# Side-chain swaps in a nanobody against a Lactiplantibacillus DUF2969 protein

The starting design is a 125-residue nanobody that lies along a strand and across a helix of its target, a DUF2969 domain-containing protein from Lactiplantibacillus.

Target sequence: MARKDKAISVTLNETKVNGQPVTEVLIGKQVIGQVTQVGERFEAEMVSDNQPFAHTKSFDESLQEILSAYHLHKG

Starting design: EVQLVESGGGVVQPGGSLRLSCAASGFTISNYDTYWYRQAAGIERELIAYISRSGSIRYVDSVKGRFTISRDNSENTMYLQMNSLRAEDTGLYYCARLDLVYNPGEGSLDVYYHWGQGTLVTVSS

The two are predicted to dock like this:
Amino acid sequence: MARKDKAISVTLNETKVNGQPVTEVLIGKQVIGQVTQVGERFEAEMVSDNQPFAHTKSFDESLQEILSAYHLHKG
Amino acid sequence: EVQLVESGGGVVQPGGSLRLSCAASGFTISNYDTYWYRQAAGIERELIAYISRSGSIRYVDSVKGRFTISRDNSENTMYLQMNSLRAEDTGLYYCARLDLVYNPGEGSLDVYYHWGQGTLVTVSS
């Protein structure tokens, strides 16, 4: 029997800052981070740090970085 | 069925080394992002390293330069080489596969973890 746990539900809120697409990542009503597209790359930023901590080639990779960092700070 | 089985834990003195293995079954490991977590007594699990399906690798700062994640696709296994071990590295080590399940029309997703039972690492003199 596989150990599979639903950890959290996440909401994505798309917006723009200075013409750049920004996706806010929320747990409940709390924004935990954001993904910004810069050219053909994506930057992951935690709400607590106010600066990018990861640069990725895809949105999904940046989203996973935020989720992983969220668990890191919670633990 | 999806399974992850960790092995390679043990008791080691400070400065020592261990190599952990995460054997995957029921899925092809190279098709997923996979993670190493650890859990010390009294705290929640923490992510310490991951390797993406495209091969991107990231570590938490406390293990950079000491731990090396790798993947052998022919063995369907992920590894964590741990060098220069410290007392604060003591804990249960888990490997995990993260699944994102999108909810169409809601702008939301559910995050699931598949993980194994863990392998214990004890660093003590």

All structures and binding effects here are model predictions, not experimental findings. Residues are numbered sequentially along each chain, without an antibody numbering scheme.

The binder's CDR3 and the adjoining Trp115 make backbone hydrogen bonds with the target strand running from Arg3 to Leu12. On the target helix, Gln64 meets binder Asp33, Leu98 and Leu100, while Glu65 pairs with Tyr50 and Arg58 of CDR2. Each variant is built on and compared with the best design so far, called the parent.

## Ser108Thr

As a result of Ser108Thr in CDR3, predicted affinity toward the target is lost. The serine only grazes target Val10 and Thr11. Threonine adds a branch beside the backbone, which may fit poorly, but the variant cannot be placed reliably enough to show a cause.

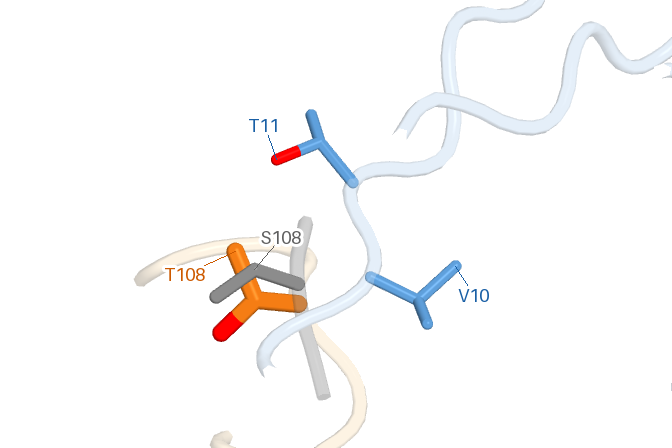
Ser108Thr near target Val10 and Thr11, with the old side chain in gray, the new one in orange and target residues in blue. These views use one predicted model apiece and draw its polar contacts as dashes; the description keeps to bonds found in a majority of the models.

## Gly107Pro

The binding outlook for Gly107Pro is computed as likely positive. Both residues make the same backbone hydrogen bond with target Leu12, so contacts do not explain the gain. Proline may stiffen CDR3 in a shape suited to the strand. This variant becomes the parent.

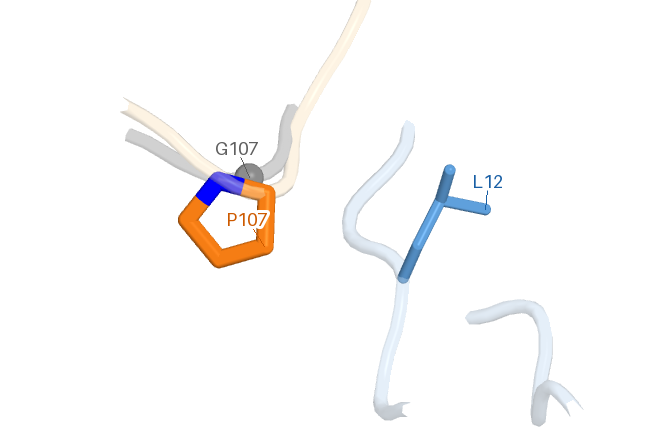
Gly107Pro beside target Leu12.

## Asp110Leu

Asp110Leu leaves the binder's predicted hold on the target looser. The CDR3 aspartate forms a salt bridge with target Lys6 and a hydrogen bond with Ser9. Leucine rests against target Ala7 and Ser9 but can make neither polar bond, which probably explains the loss. Neighboring binder Val111 also gives up its backbone bond to Ala7.

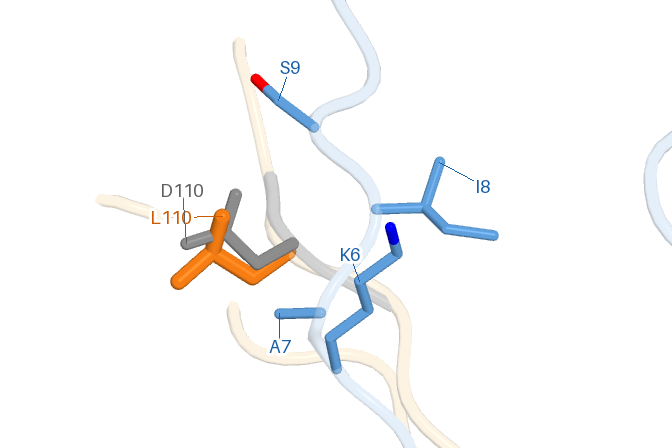
Asp110Leu along target Lys6 to Ser9.

## Leu109Ile

The modeled complex suggests that Leu109Ile in CDR3 loosens binding. Leucine packs against target Val10 and Leu12. Isoleucine keeps the backbone bond to Val10 but packs only against Leu12, so moving the branch toward the backbone seems to spoil the fit.

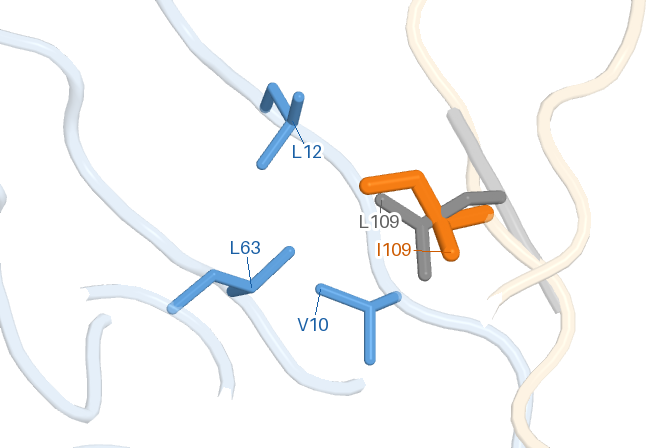
Leu109Ile with target Val10, Leu12 and Leu63.

## Tyr35Arg

With Tyr35Arg in CDR1, a great deal of predicted affinity is lost. Either side chain hydrogen-bonds to target Ser68, but the surroundings rearrange: target Glu65 trades binder Tyr50 and Arg58 for Ser52 and Ser54, and binder Asp33 leaves target Gln64. A flexible, charged chain may seat the helix less well than an aromatic ring.

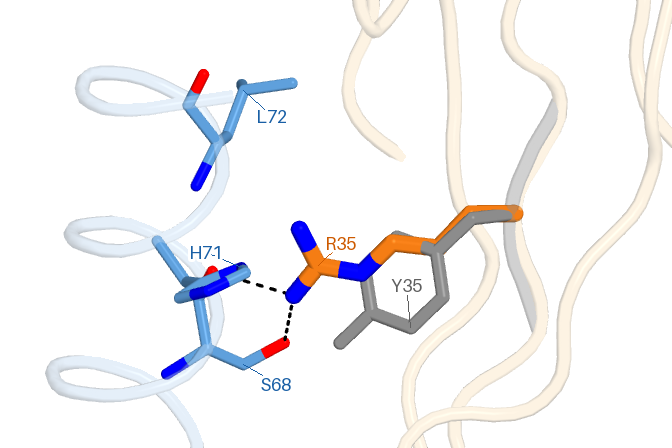
Tyr35Arg with target Ser68, His71 and Leu72, the old binder laid onto the new pose.

## Asp99Ile

For Asp99Ile, the predicted binding outlook is likely neutral. The CDR3 aspartate just brushes target Lys4, and isoleucine finds no lasting partner, so there seems little to lose. New contacts from binder Leu98 to target Leu67 and from binder Tyr113 to target His71 bring no net benefit. The parent stays.

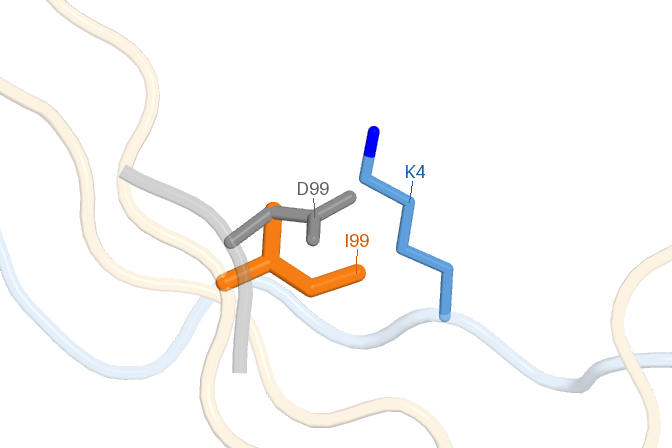
Asp99Ile near target Lys4.

## Leu100Gly and His114Tyr

Together, Leu100Gly and His114Tyr leave the modeled hold far looser. In the parent's CDR3, Leu100 covers target Asp60, Leu63 and Gln64, while His114 lies against target Lys4. The variant has no dependable pose. Stripping away the leucine side chain is a plausible cause, but the two swaps cannot be separated.

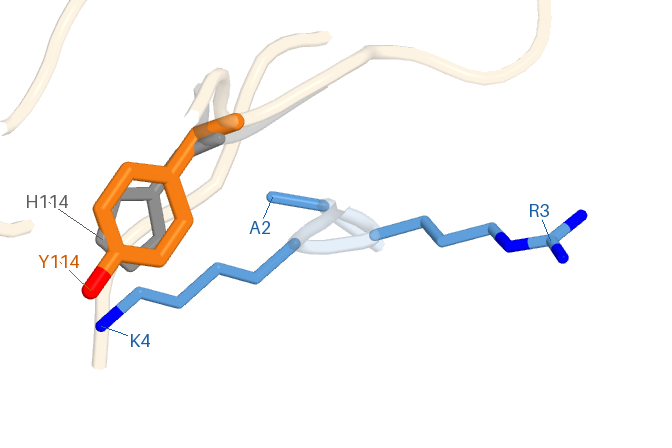
His114Tyr with target Ala2, Arg3 and Lys4.

## Ser108Leu

The model suggests that Ser108Leu loosens binding greatly. Leucine settles against target Ser9 in place of serine's light touch on Val10 and Thr11, which hardly explains so large a drop. Since threonine also fares worse, the loop may need a small residue here.

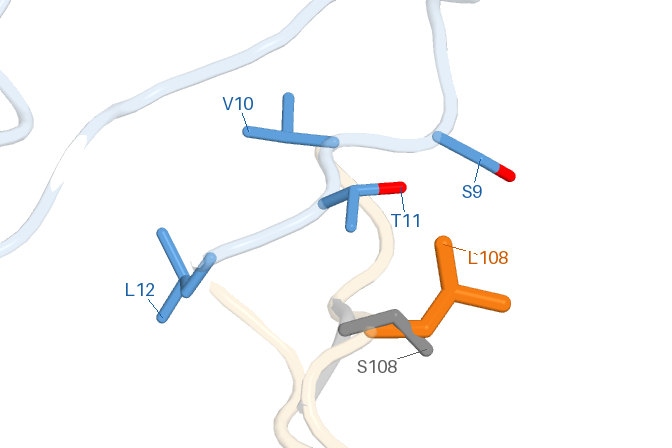
Ser108Leu along target Ser9 to Leu12.

## Tyr113Lys

As a result of Tyr113Lys, predicted affinity is neither gained nor lost. Lysine preserves this CDR3 position's backbone bond to target Asp5 and its packing against Ala7, suggesting that the ring is dispensable. Binder Tyr50 and Arg58 lose their bonds to target Glu65 while other contacts form. The swap is not kept.

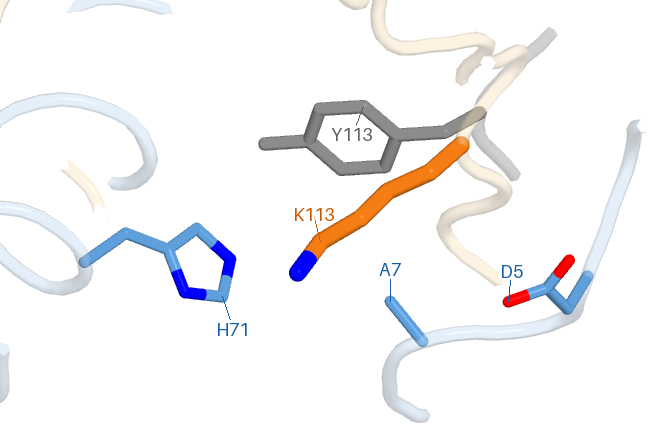
Tyr113Lys with target Asp5, Ala7 and His71.

## Leu100Val

The computed binding outlook for Leu100Val is likely negative. Leucine sits against target Asp60, Leu63 and Gln64, whereas valine only skims Leu63, Gln64 and Leu67. Valine is still hydrophobic but appears too short to pack against the helix. The bonds from binder Tyr50 and Arg58 to target Glu65 also disappear.

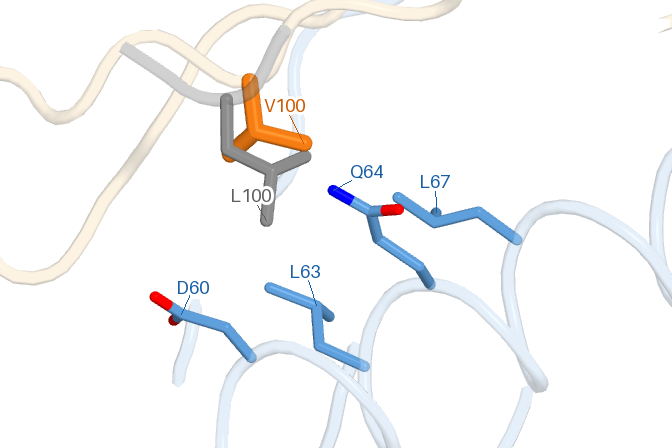
Leu100Val facing target Asp60, Leu63, Gln64 and Leu67.

## Tyr102Leu and Tyr113His

Tyr102Leu with Tyr113His leaves the predicted hold looser than the parent's. In CDR3, Tyr102 packs against and hydrogen-bonds to target Asp60, while leucine has no hydroxyl and makes no stable contact. His113 retains the backbone bond to target Asp5 but loses the packing against Ala7. Either swap could contribute.

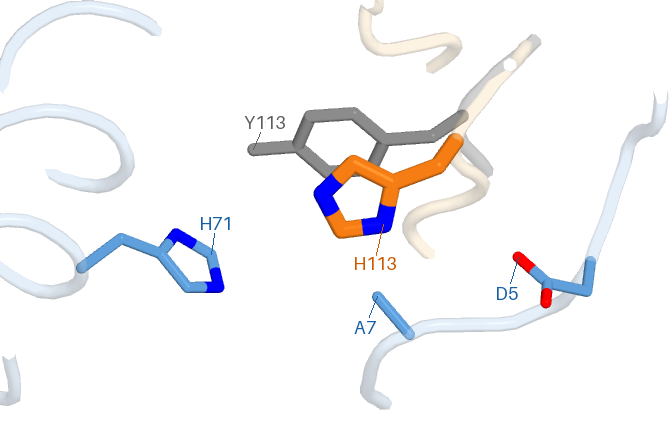
Tyr113His with target Asp5, Ala7 and His71.

## Arg58Lys

The modeled complex suggests that Arg58Lys in CDR2 does not appreciably change binding. Arginine contacts target Phe53 and forms a salt bridge with Glu65, whereas lysine lies against target Leu72. New bonds from binder Asp99 to target Lys4 and from binder Tyr113 to target His71 may compensate. The parent keeps arginine.

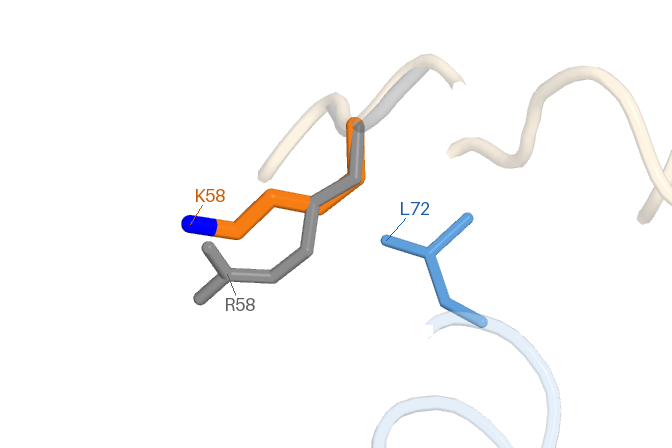
Arg58Lys near target Leu72, the old binder laid onto the new pose.

## Ser108Asp and Asp110Glu

With Ser108Asp and Asp110Glu, predicted affinity is lost. Asp108 gains hydrogen bonds to the backbone of target Val10 and Leu12, but binder Pro107 loses its own bond to Leu12. Glu110 keeps the negative charge yet misses target Lys6 and only grazes Ile8 and Ser9. Side-chain length may matter along this strand, though neither swap is tested alone.

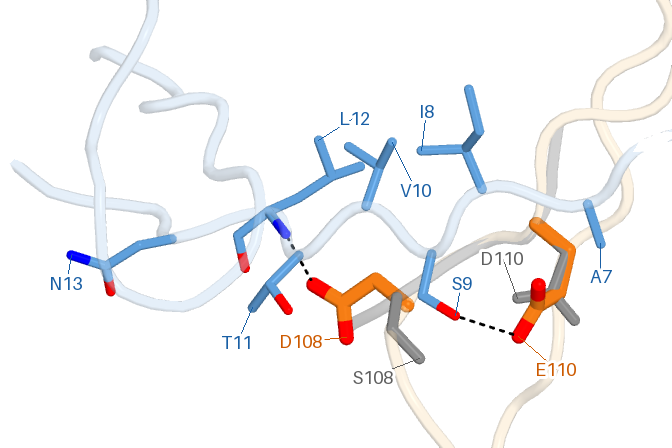
Ser108Asp and Asp110Glu along target Ala7 to Asn13.

## Leu100Tyr and Pro107Gly

For Leu100Tyr with Pro107Gly, the modeled binding outlook is likely negative. Tyrosine keeps target Gln64 but exchanges Asp60 and Leu63 for Leu67, and binder Tyr102 also loses Asp60. Glycine retains the backbone bond to target Leu12 but undoes an earlier favorable swap, so the tyrosine's own effect is uncertain.

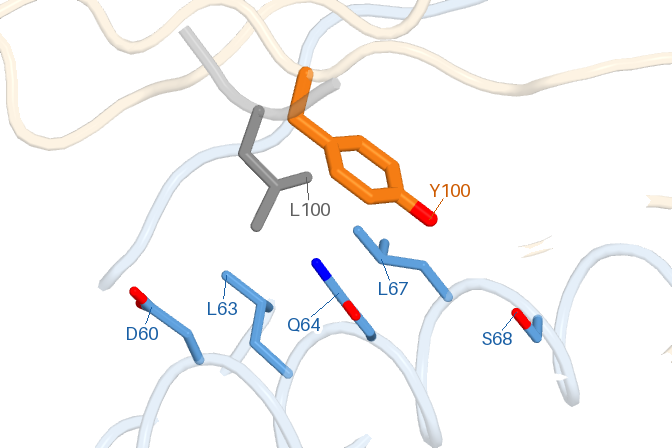
Leu100Tyr facing target Asp60, Leu63, Gln64 and Leu67.

## Leu98Met and Asp99Glu

Leu98Met and Asp99Glu in CDR3 leave the predicted hold tighter. Methionine keeps leucine's contact with target Gln64 and extends to the hydrophobic Leu67. Glutamate, one carbon longer than aspartate, turns a faint contact with target Lys4 into a salt bridge. Extra reach may help at either position, so the credit belongs to the pair. Both join Pro107 in the parent.

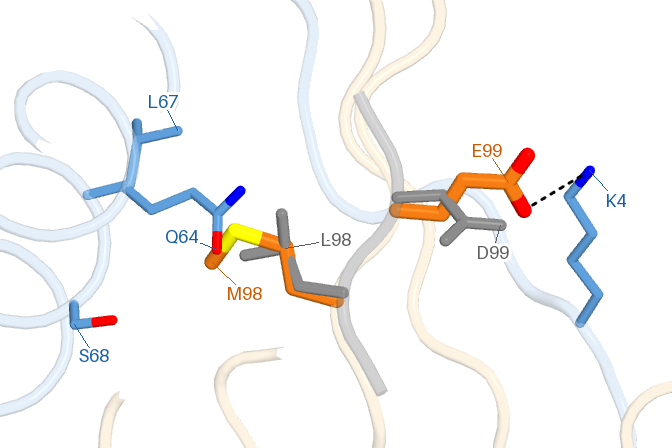
Leu98Met and Asp99Glu with target Lys4, Gln64, Leu67 and Ser68.

## Asp33Phe

The modeled complex suggests that Asp33Phe in CDR1 tightens binding greatly. In the parent, aspartate scarcely reaches target Gln64 and Ser68. Phenylalanine spreads across target Glu61, Gln64 and Glu65. Its ring probably covers the carbon portions of these polar side chains, and removing a negative charge near two glutamates may also help. The swap is kept.

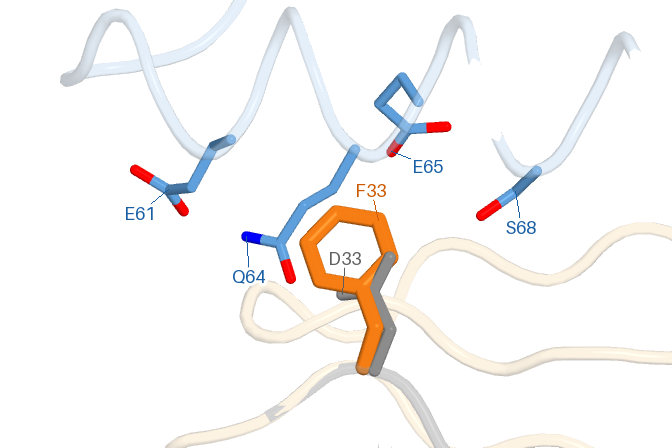
Asp33Phe facing target Glu61, Gln64, Glu65 and Ser68.

## The resulting design

The best design carries Asp33Phe, Leu98Met, Asp99Glu and Gly107Pro. It is predicted to bind far better than the starting design, with a confidently modeled interface.

Final design: EVQLVESGGGVVQPGGSLRLSCAASGFTISNYFTYWYRQAAGIERELIAYISRSGSIRYVDSVKGRFTISRDNSENTMYLQMNSLRAEDTGLYYCARMELVYNPGEPSLDVYYHWGQGTLVTVSS

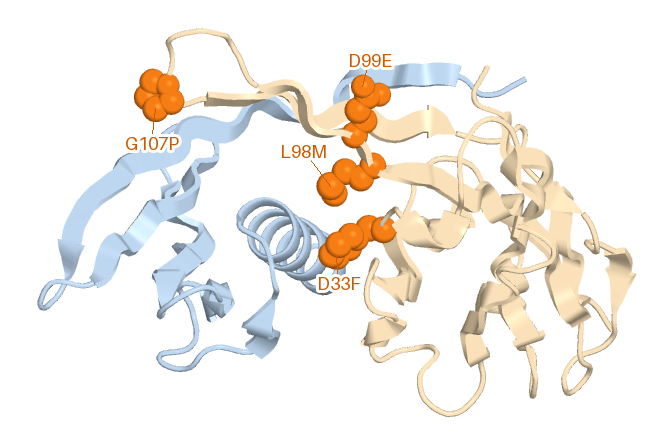
The whole final complex, with the target in pale blue, the binder in pale orange and the side chains that differ from the start as orange spheres.

## What this target wants from a binder

Along the target strand, the predictions favor backbone pairing through binder positions 107, 109, 111, 113 and 115. The preferred side chains are proline at 107, a small serine at 108, leucine at 109 against target Val10 and Leu12, and aspartate at 110 for target Lys6 and Ser9.

On the helix, they favor side chains large enough to pack around target Gln64: an aromatic ring at binder position 33, leucine at 100, and methionine at 98 together with a glutamate at 99 that reaches target Lys4 on the strand. Binder Tyr35 and Tyr102 add hydrogen bonds to target Ser68 and Asp60, respectively. Binder positions 58 and 113 each tolerate lysine.

The predictions disfavor extra bulk at 108, arginine at 35, a shorter side chain at 100 and a hydrophobic replacement at 110. Even leucine to isoleucine at 109 costs predicted affinity, so shape and reach need as much attention as chemical class.